Researcher: The target is the cell division protein ZapA from Bacillota.

Target sequence: MGGYRTMNTINRVRITINGVHYTISTSEPEEYVLGLAQELDEQIKGILEKNPSISFNDVMVLCAINYIDAYKRSEENADRMRTQISEYLEDAAKARIELDEVKRENAHLRRQLDGQEMKGQTKLDVK

Starting minibinder sequence: SSIDIDGMSAEQFGIAFLLFALINKNPEEAAEALLEALLEADSDDEEEIMKAMKKVMKKFEKEDS

Predicted structure:
């Protein structure tokens, strides 16, 4: 297997939204497309339950507004998460620097103590 | 990505278009364009609504290359 298959594989996914069947040709995974279809179907059902005599055009307007809102909220959430991750990474970097400094000082102090013990042992041997 | 739209009603096409936009990860631009088209079209004229939505879909199919 010297190479990989191209990623242009097309899936034909069958979905049902508001009682109507659709077939989608896409390179996206079937499970992903089914999940999106289910979400849209649930949204349409919710609108119809609250507004039984609503026109379909208005249903589509409400769906479009809802997706615009969901996108903007998701972008705001992603920005907050990026900031929080950056703060965590900065804190981890500071902790690593402090740990390295302590390790170096510990190693330095151990060498000083070992040298003093060797020096003292040498003095005892001379005497 | 593509959807067979032949023989669809305006309702079916609108649903298919939103799903197409979600699959292609252009939901904010597609939703705004669809909203504009639906608000400009007379809500009682199915042919006008279909024409507006087909125009928007062609725009995003060109970008899907």
């Amino acid at each position: 297997m010297g190479g990989y298959r191209t990623m242009n594989t097309i899936n034909r996914v069958r979905i049902t939204i508001n009682g109507v069947h659709y077939t989608i040709s896409t390179s996206e995974p079937e499970e992903y497309v089914l999940g999106l279809a289910q979400e849209l179907d649930e949204q349409i059902k919710g609108i119809l339950e609250k507004n039984p005599s609503i026109s379909f055009n208005d249903v589509m307007v409400l769906c479009a507004i809802n997706y615009i809102d969901a996108y903007k909220r998701s972008e705001e959430n992603a920005d907050r998460m990026r900031t929080q991750i950056s703060e965590y990474l900065e804190d981890a970097a500071k902790a690593r620097i402090e740990l390295d400094e302590v390790k170096r000082e510990n190693a330095h102090l151990r060498r000083q103590l070992d040298g003093q013990e060797m020096k003292g042992q040498t003095k005892l041997d001379v005497k | 990505s593509s959807i067979d739209i032949d023989g669809m009603s305006a309702e079916q096409f609108g649903i298919a278009f939103l799903l197409f936009a979600l699959i292609n990860k252009n939901p904010e631009e597609a939703a705004e364009a669809l909203l504009e088209a639906l608000l400009e079209a007379d809500s009682d004229d199915e042919e006008e609504i279909m024409k507006a939505m087909k125009k928007v879909m062609k725009k995003f199919e060109k970008e899907d290359s």

Modeller: All structures and binding effects here are computed estimates that experiments would need to confirm.

Researcher: Could L19Y+L35A boost the binder's predicted affinity for the target?

Modeller: No, it is predicted to reduce binding. Binder helix 1 gains an aromatic ring and helix 2 loses most of a hydrophobic side chain. Neither design settles reliably on the target, so contacts cannot explain the drop. The starting design remains the running best.

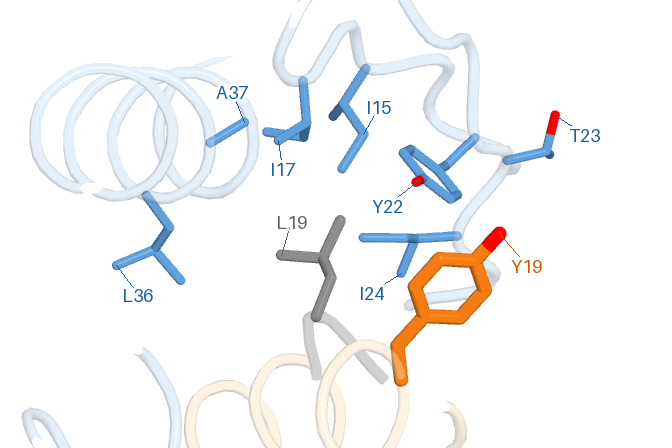
Binder mutation L19Y, old side chain gray and new one orange, with target residues including Ile15, Ile17, Ile24 and Leu36 in blue. These views use one predicted model apiece and draw its polar contacts as dashes; the text follows the consensus of the predictions, so the two can differ.

Researcher: Can L18K+K25Q be regarded as beneficial for modelled engagement?

Modeller: No, it is predicted to be detrimental and is dropped. It puts a charge in binder helix 1 and removes one from the following loop. With no dependable placement, the cause stays open.

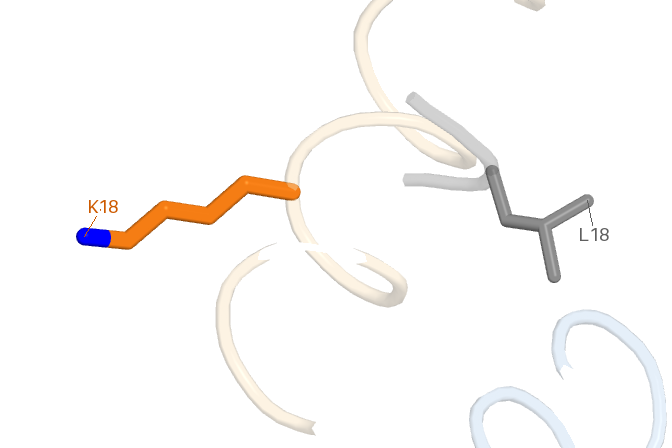
Binder mutation L18K, with the old binder laid onto the new pose and no target residue near enough to draw.

Researcher: Is the I15F+L22F+A31I+E32D variant a weaker or stronger predicted partner?

Modeller: Apparently neither, so the starting design stays. Three hydrophobic side chains grow and an acidic one shortens, yet the binder's position remains uncertain.

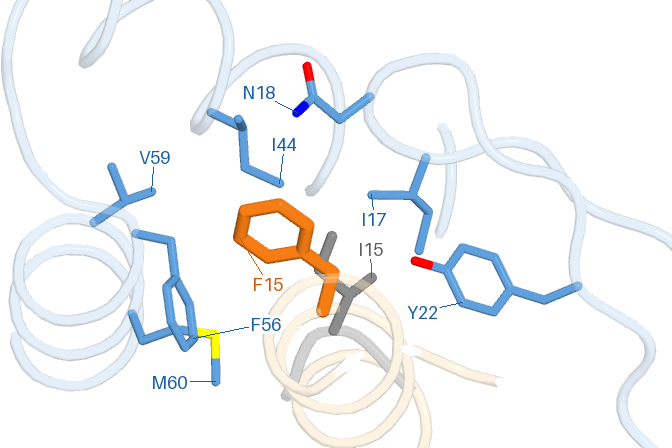
Binder mutation I15F with target Ile17, Tyr22, Ile44, Phe56 and Met60.

Researcher: Compare S1K+I15Q with the running best: which is expected to bind more tightly?

Modeller: The running best is expected to, and it stays. The variant adds a lysine at the binder's tip and makes a helix 1 position polar, but neither design offers trustworthy contacts to interpret.

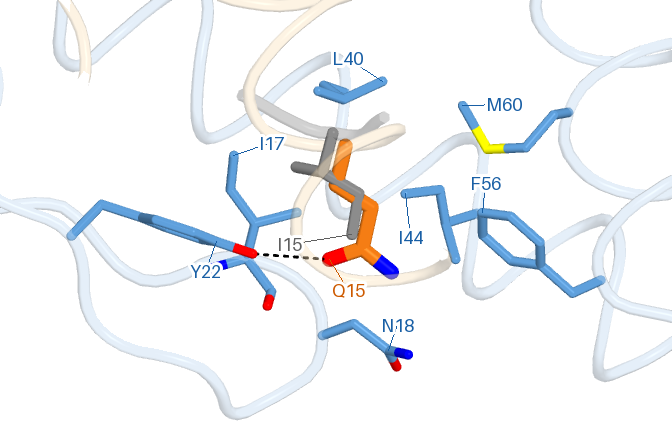
Binder mutation I15Q with target Ile17, Tyr22, Ile44 and Phe56.

Researcher: After I23L+E28R, does predicted binding go down?

Modeller: No, it is predicted to rise sharply, and this becomes the running best. The binder now has a well-defined position. Its Leu23, in helix 1, nestles against target Ile24, Tyr32 and Leu36. Its Arg28, in helix 2, lies along target Tyr71 and Lys72 and forms a salt bridge with Glu75. Leucine's shape may suit that hydrophobic patch, and arginine attracts a carboxylate that glutamate would repel, but this step cannot separate their effects.

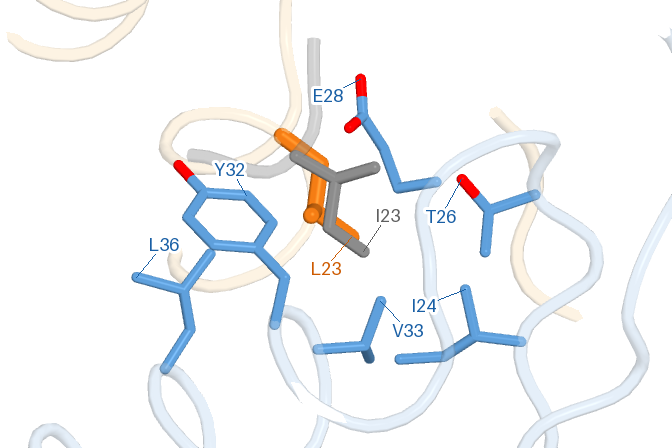
Binder mutation I23L with target Ile24, Tyr32 and Leu36.

Researcher: Could E11A+L18Q+L19D+L22N boost the computed affinity?

Modeller: No, computed binding falls steeply, and the variant is dropped. In binder helix 1, Glu11 touches target Phe56; Leu18 meets target Leu40, Met60 and Cys63; Leu19 meets target Ile15, Ile17, Ile24 and Leu40; and Leu22 meets target Leu36 and Tyr67. The variant loses its reliable placement, probably because polar groups give up water for little return on this oily surface.

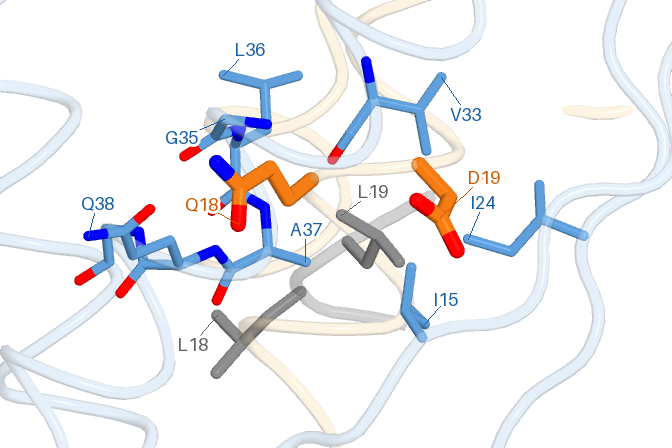
Binder mutations L19D+L18Q, overlaid on the earlier pose, with target Ile15, Ile24 and Leu36.

Researcher: Can L22D+L38I count as beneficial in the predictions?

Modeller: No, it is predicted to be highly detrimental and is discarded. Binder Leu22 rests on target Leu36 and Tyr67, and binder Leu38, in helix 2, on target Met60 and Val61. Afterwards the docking is uncertain. Burying aspartate's charge is a plausible cause, though isoleucine's different branching may contribute.

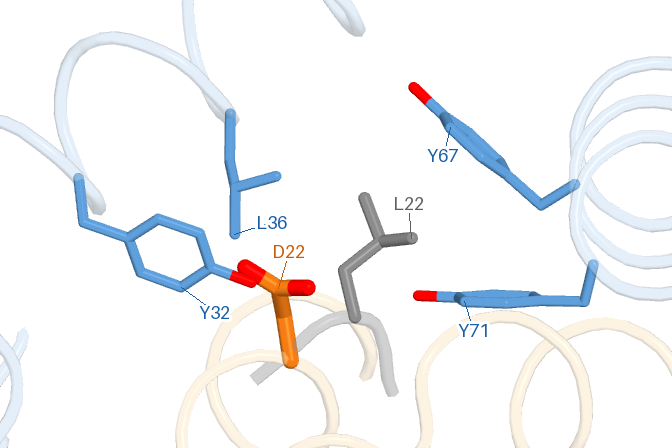
Binder mutation L22D, overlaid on the earlier pose, with target Tyr32, Leu36, Tyr67 and Tyr71.

Researcher: Is E11L+L18F modelled as a weaker or stronger partner?

Modeller: Much weaker, the prediction says, so the running best holds. Binder Leu11 touches target Phe56 as the glutamate does. Binder Phe18 keeps the leucine's partners and adds target Ala64 and Tyr67. Those contacts do not explain the loss, although the ring might crowd the site. Touching more residues need not mean fitting better.

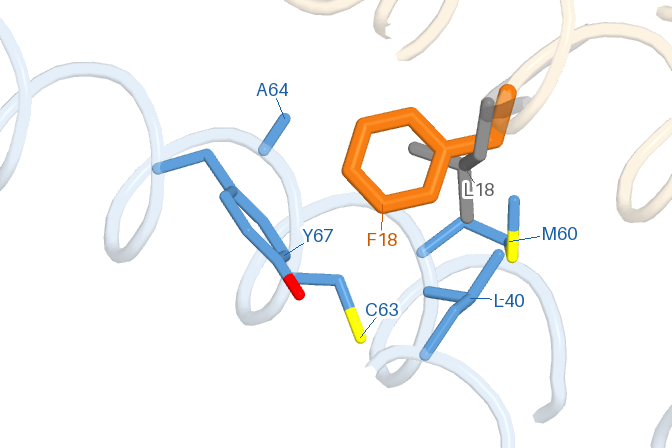
Binder mutation L18F with target Leu40, Met60, Cys63, Ala64 and Tyr67.

Researcher: Between S1R+E11R and the running best, which has tighter predicted binding?

Modeller: The prediction favors the running best, which stays. Binder Ser1, in the opening loop, hydrogen-bonds to target Thr26, whereas Arg1 makes a backbone hydrogen bond with target Ser25. Binder Arg11 still touches target Phe56, but binder Leu23 loses target Tyr32. A small shift in seating may be the cost.

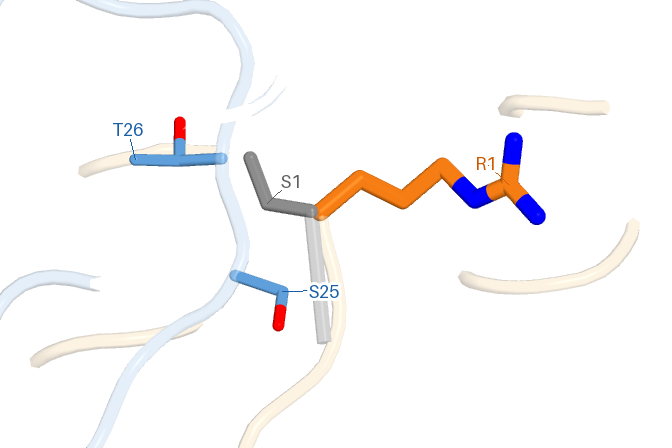
Binder mutation S1R with target Ser25 and Thr26.

Researcher: After S2G+I3W+Q12V+L18T, does modelled binding go down?

Modeller: Yes, it is predicted to drop greatly, and the variant is set aside. The original residues hold a target strand: binder Ser2 pairs with target Ser25 through the backbone, binder Ile3 touches target Ile24, and binder Gln12, in helix 1, touches target Val20 and has a backbone hydrogen bond with target Tyr22. The variant has no clear placement, perhaps because it disturbs both this edge and binder Leu18's hydrophobic packing.

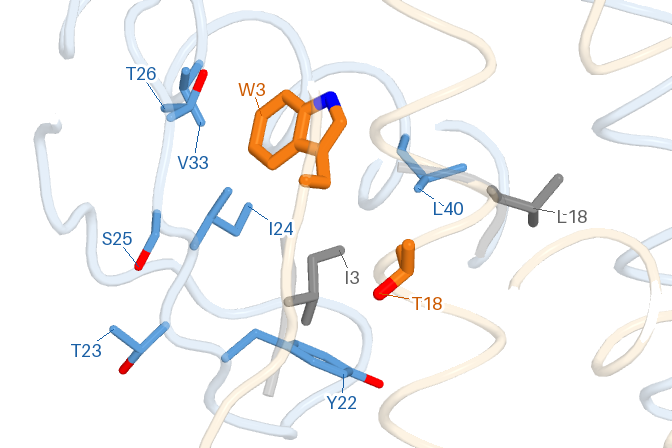
Binder mutations L18T+I3W, overlaid on the earlier pose, with target Tyr22, Ile24, Ser25 and Leu40.

Researcher: Could S1L+Q12V raise the expected affinity?

Modeller: No, a large reduction is expected, and neither mutation is kept. Binder Ser1 and Gln12, hydrogen-bonded to target Thr26 and Tyr22 respectively, become nonpolar, and the docking turns unreliable. This edge may prefer polar partners, and valine is also a poorer helix former than glutamine.

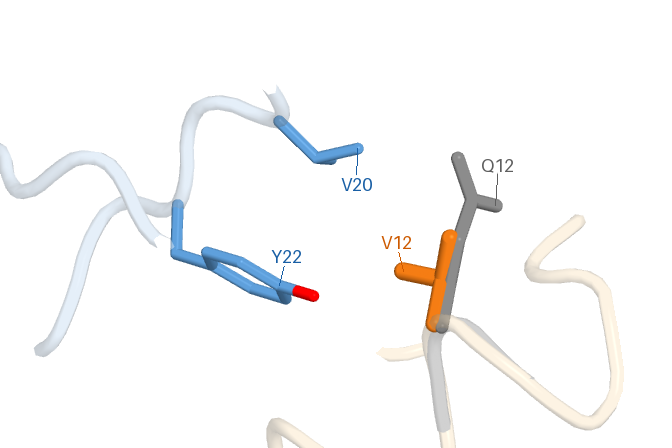
Binder mutation Q12V with target Val20 and Tyr22.

Researcher: Can E11F+Q12D+E32L+S43P be regarded as beneficial for predicted engagement?

Modeller: No, it is computed to be very detrimental and is dropped. Binder Glu11 and Gln12 meet target Phe56, Val20 and Tyr22, Glu32 in helix 2 meets target Ile68, and loop Ser43 meets target Asn57. No dependable arrangement replaces these contacts. Aspartate's shorter reach or proline's rigidity could matter, but no mutation is isolated.

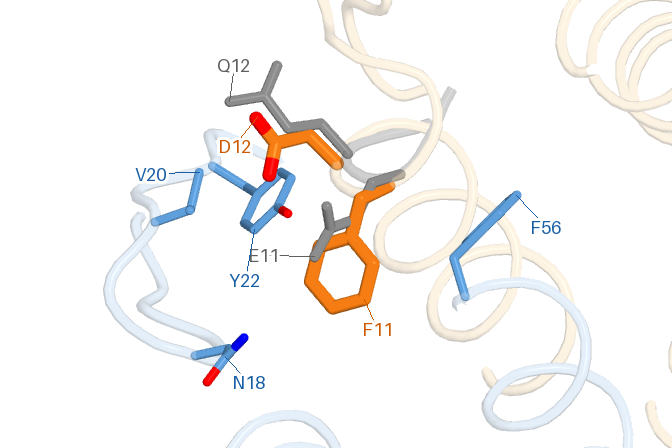
Binder mutations E11F+Q12D with target Asn18, Val20, Tyr22 and Phe56.

Researcher: Is G14M+F60L a weaker or stronger partner in the model?

Modeller: Stronger, it appears from the prediction, and both mutations carry forward. Binder Gly14, in helix 1, only grazes target Met60, while Met14 lies against it and target Asn57, plausibly filling a gap. Binder Ile15 gains target Met60 and binder Leu22 gains target Tyr71, though binder Leu18 loses target Cys63. Binder position 60, in helix 3, makes no lasting target contact either way, but could act through the fold.

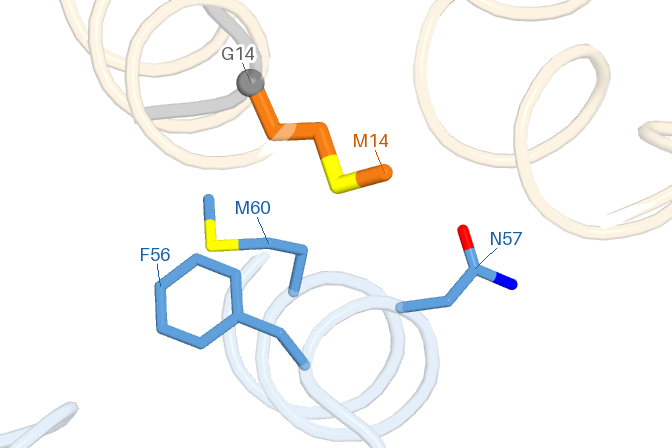
Binder mutation G14M with target Phe56, Asn57 and Met60.

Researcher: Compare I15M+L18W+L22Y+L38N with the running best: which is predicted to bind more tightly?

Modeller: The running best, by a wide predicted margin, so it stays. Binder Ile15 sits among target Ile17, Tyr22, Ile44, Phe56 and Met60, and the three leucines cover neighboring hydrophobic surface. The variant cannot be placed reliably. Its rings may overfill the interface, while asparagine seems a poor match for target Met60 and Val61.

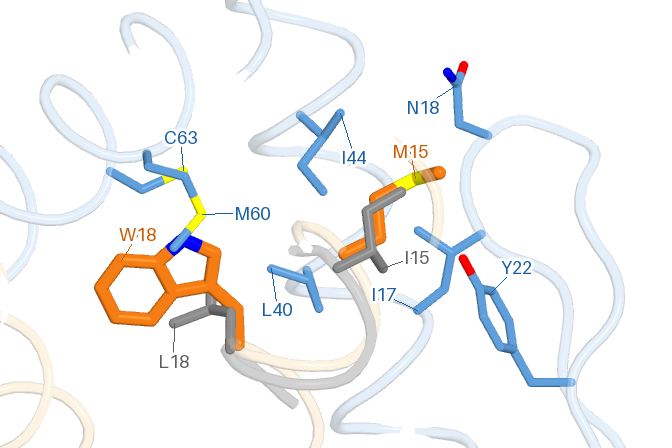
Binder mutations I15M+L18W with target Ile17, Tyr22, Leu40, Ile44 and Met60.

Researcher: After S1Y+I15Y, does computed binding go down?

Modeller: Yes, the computed fall is large, and the pair is rejected. Binder Tyr1 trades the hydrogen bond to target Thr26 for contact with target Ile24. Binder Tyr15 gains a hydrogen bond to target Asn18 but loses target Tyr22 and Met60. Other contacts shift too: binder Ile3 gains target Tyr22, for instance, while binder Met14, Leu23 and Leu39 lose target Asn57, Tyr32 and Val61, respectively. The tyrosines may push the binder into a poorer seat.

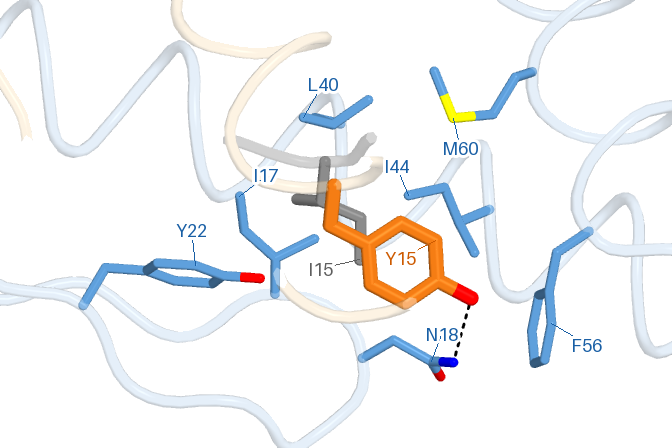
Binder mutation I15Y with target Ile17, Asn18, Tyr22, Phe56 and Met60.

Researcher: Could D4F+L18Y+E32P+L38A boost the modelled affinity?

Modeller: No, modelled binding is far weaker, leaving the running best unchanged. Binder loop residue Asp4 only brushes target Thr23, but the other three cover target Leu40, Met60, Val61 and Ile68. The variant's position is unresolved. Proline may disrupt helix 2, alanine may leave a hollow, and tyrosine may fit poorly in leucine's place.

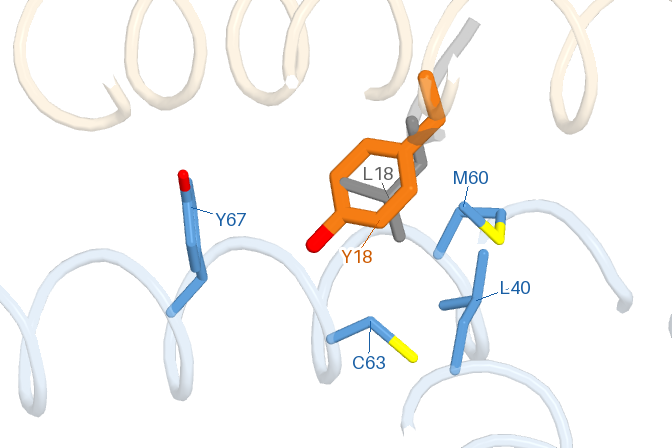
Binder mutation L18Y with target Leu40, Met60, Cys63 and Tyr67.

Researcher: Can L19I+A31L+L34F+D44G be considered beneficial for computed engagement?

Modeller: Yes, it is predicted to be beneficial and becomes the running best. Binder Ile19 keeps target Ile15 and Ile24 and adds Ile17 and Leu40. In binder helix 2, Ala31 reaches only target Ile68, whereas Leu31 also reaches Tyr67 and Tyr71. Binder Phe34 meets target Met60 and Ala64, where leucine has no steady contact. Binder loop position 44 stays off the interface. Meanwhile, binder Met14 gains target Phe56 and binder Leu22 loses target Tyr71. Fuller hydrophobic coverage probably helps, though the credit belongs to the set.

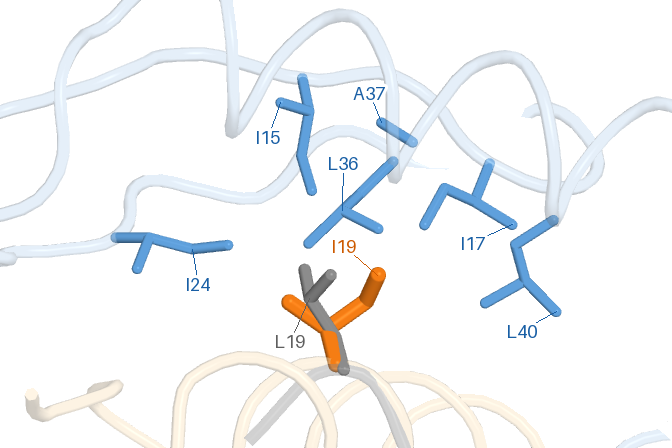
Binder mutation L19I with target Ile15, Ile17, Ile24 and Leu40.

Researcher: Is S43G+I49M a weaker or stronger predicted partner?

Modeller: Stronger, by the prediction, so both mutations are kept. Binder loop position 43 has no persistent target contact before or after, and position 49 in helix 3 just skims target Asn57 with either side chain. The contacts leave this gain unexplained.

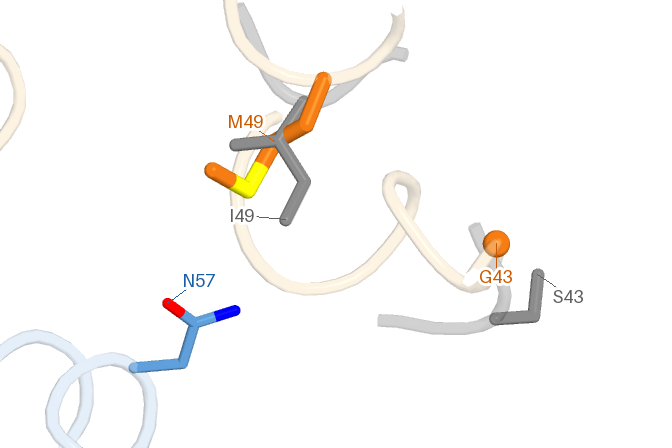
Binder mutations I49M+S43G with target Asn57.

Researcher: Which design is best overall?

Modeller: The one from that step, predicted to bind far better than the start. It carries G14M+L19I+I23L+E28R+A31L+L34F+S43G+D44G+I49M+F60L.

Final sequence: SSIDIDGMSAEQFMIAFLIFALLNKNPREALEAFLEALLEADGGDEEEMMKAMKKVMKKLEKEDS

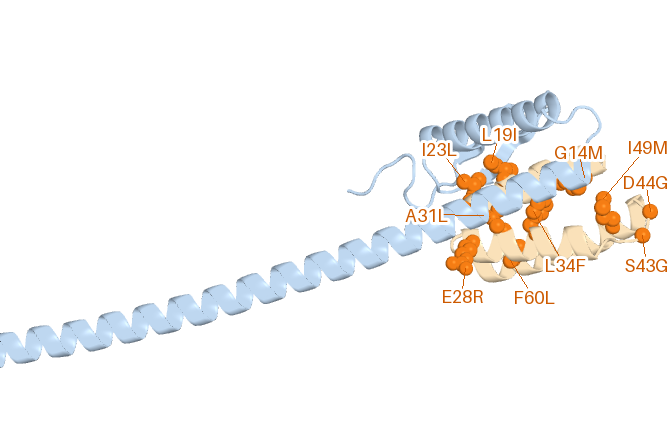
The final complex, target pale blue and binder pale orange, with side chains that differ from the start as orange spheres.

Researcher: What does this target want from a binder?

Modeller: The predictions favor a broad hydrophobic face across two helices. On binder helix 1, that means methionine at 14 and aliphatic side chains at 15, 18, 19, 22 and 23, covering the target from Phe56 and Met60 across to Ile24 and Leu36. On helix 2, it means Leu31, Phe34, Leu35 and Leu38 against the target helix from Met60 to Tyr71.

At the edges they favor polar residues: binder Arg28 paired with target Glu75, despite the nearby positive charge of target Lys72, and binder Ser1, Ser2 and Gln12 hydrogen-bonding along the target strand.

They disfavor variants that put charged or polar residues in the hydrophobic face, aromatic rings at binder position 18, or replacements at Ser1 and Gln12. Added bulk seems most useful where the old side chain falls short of the target, as at binder positions 14, 31 and 34. Every step combines mutations, so each single-position preference remains an inference.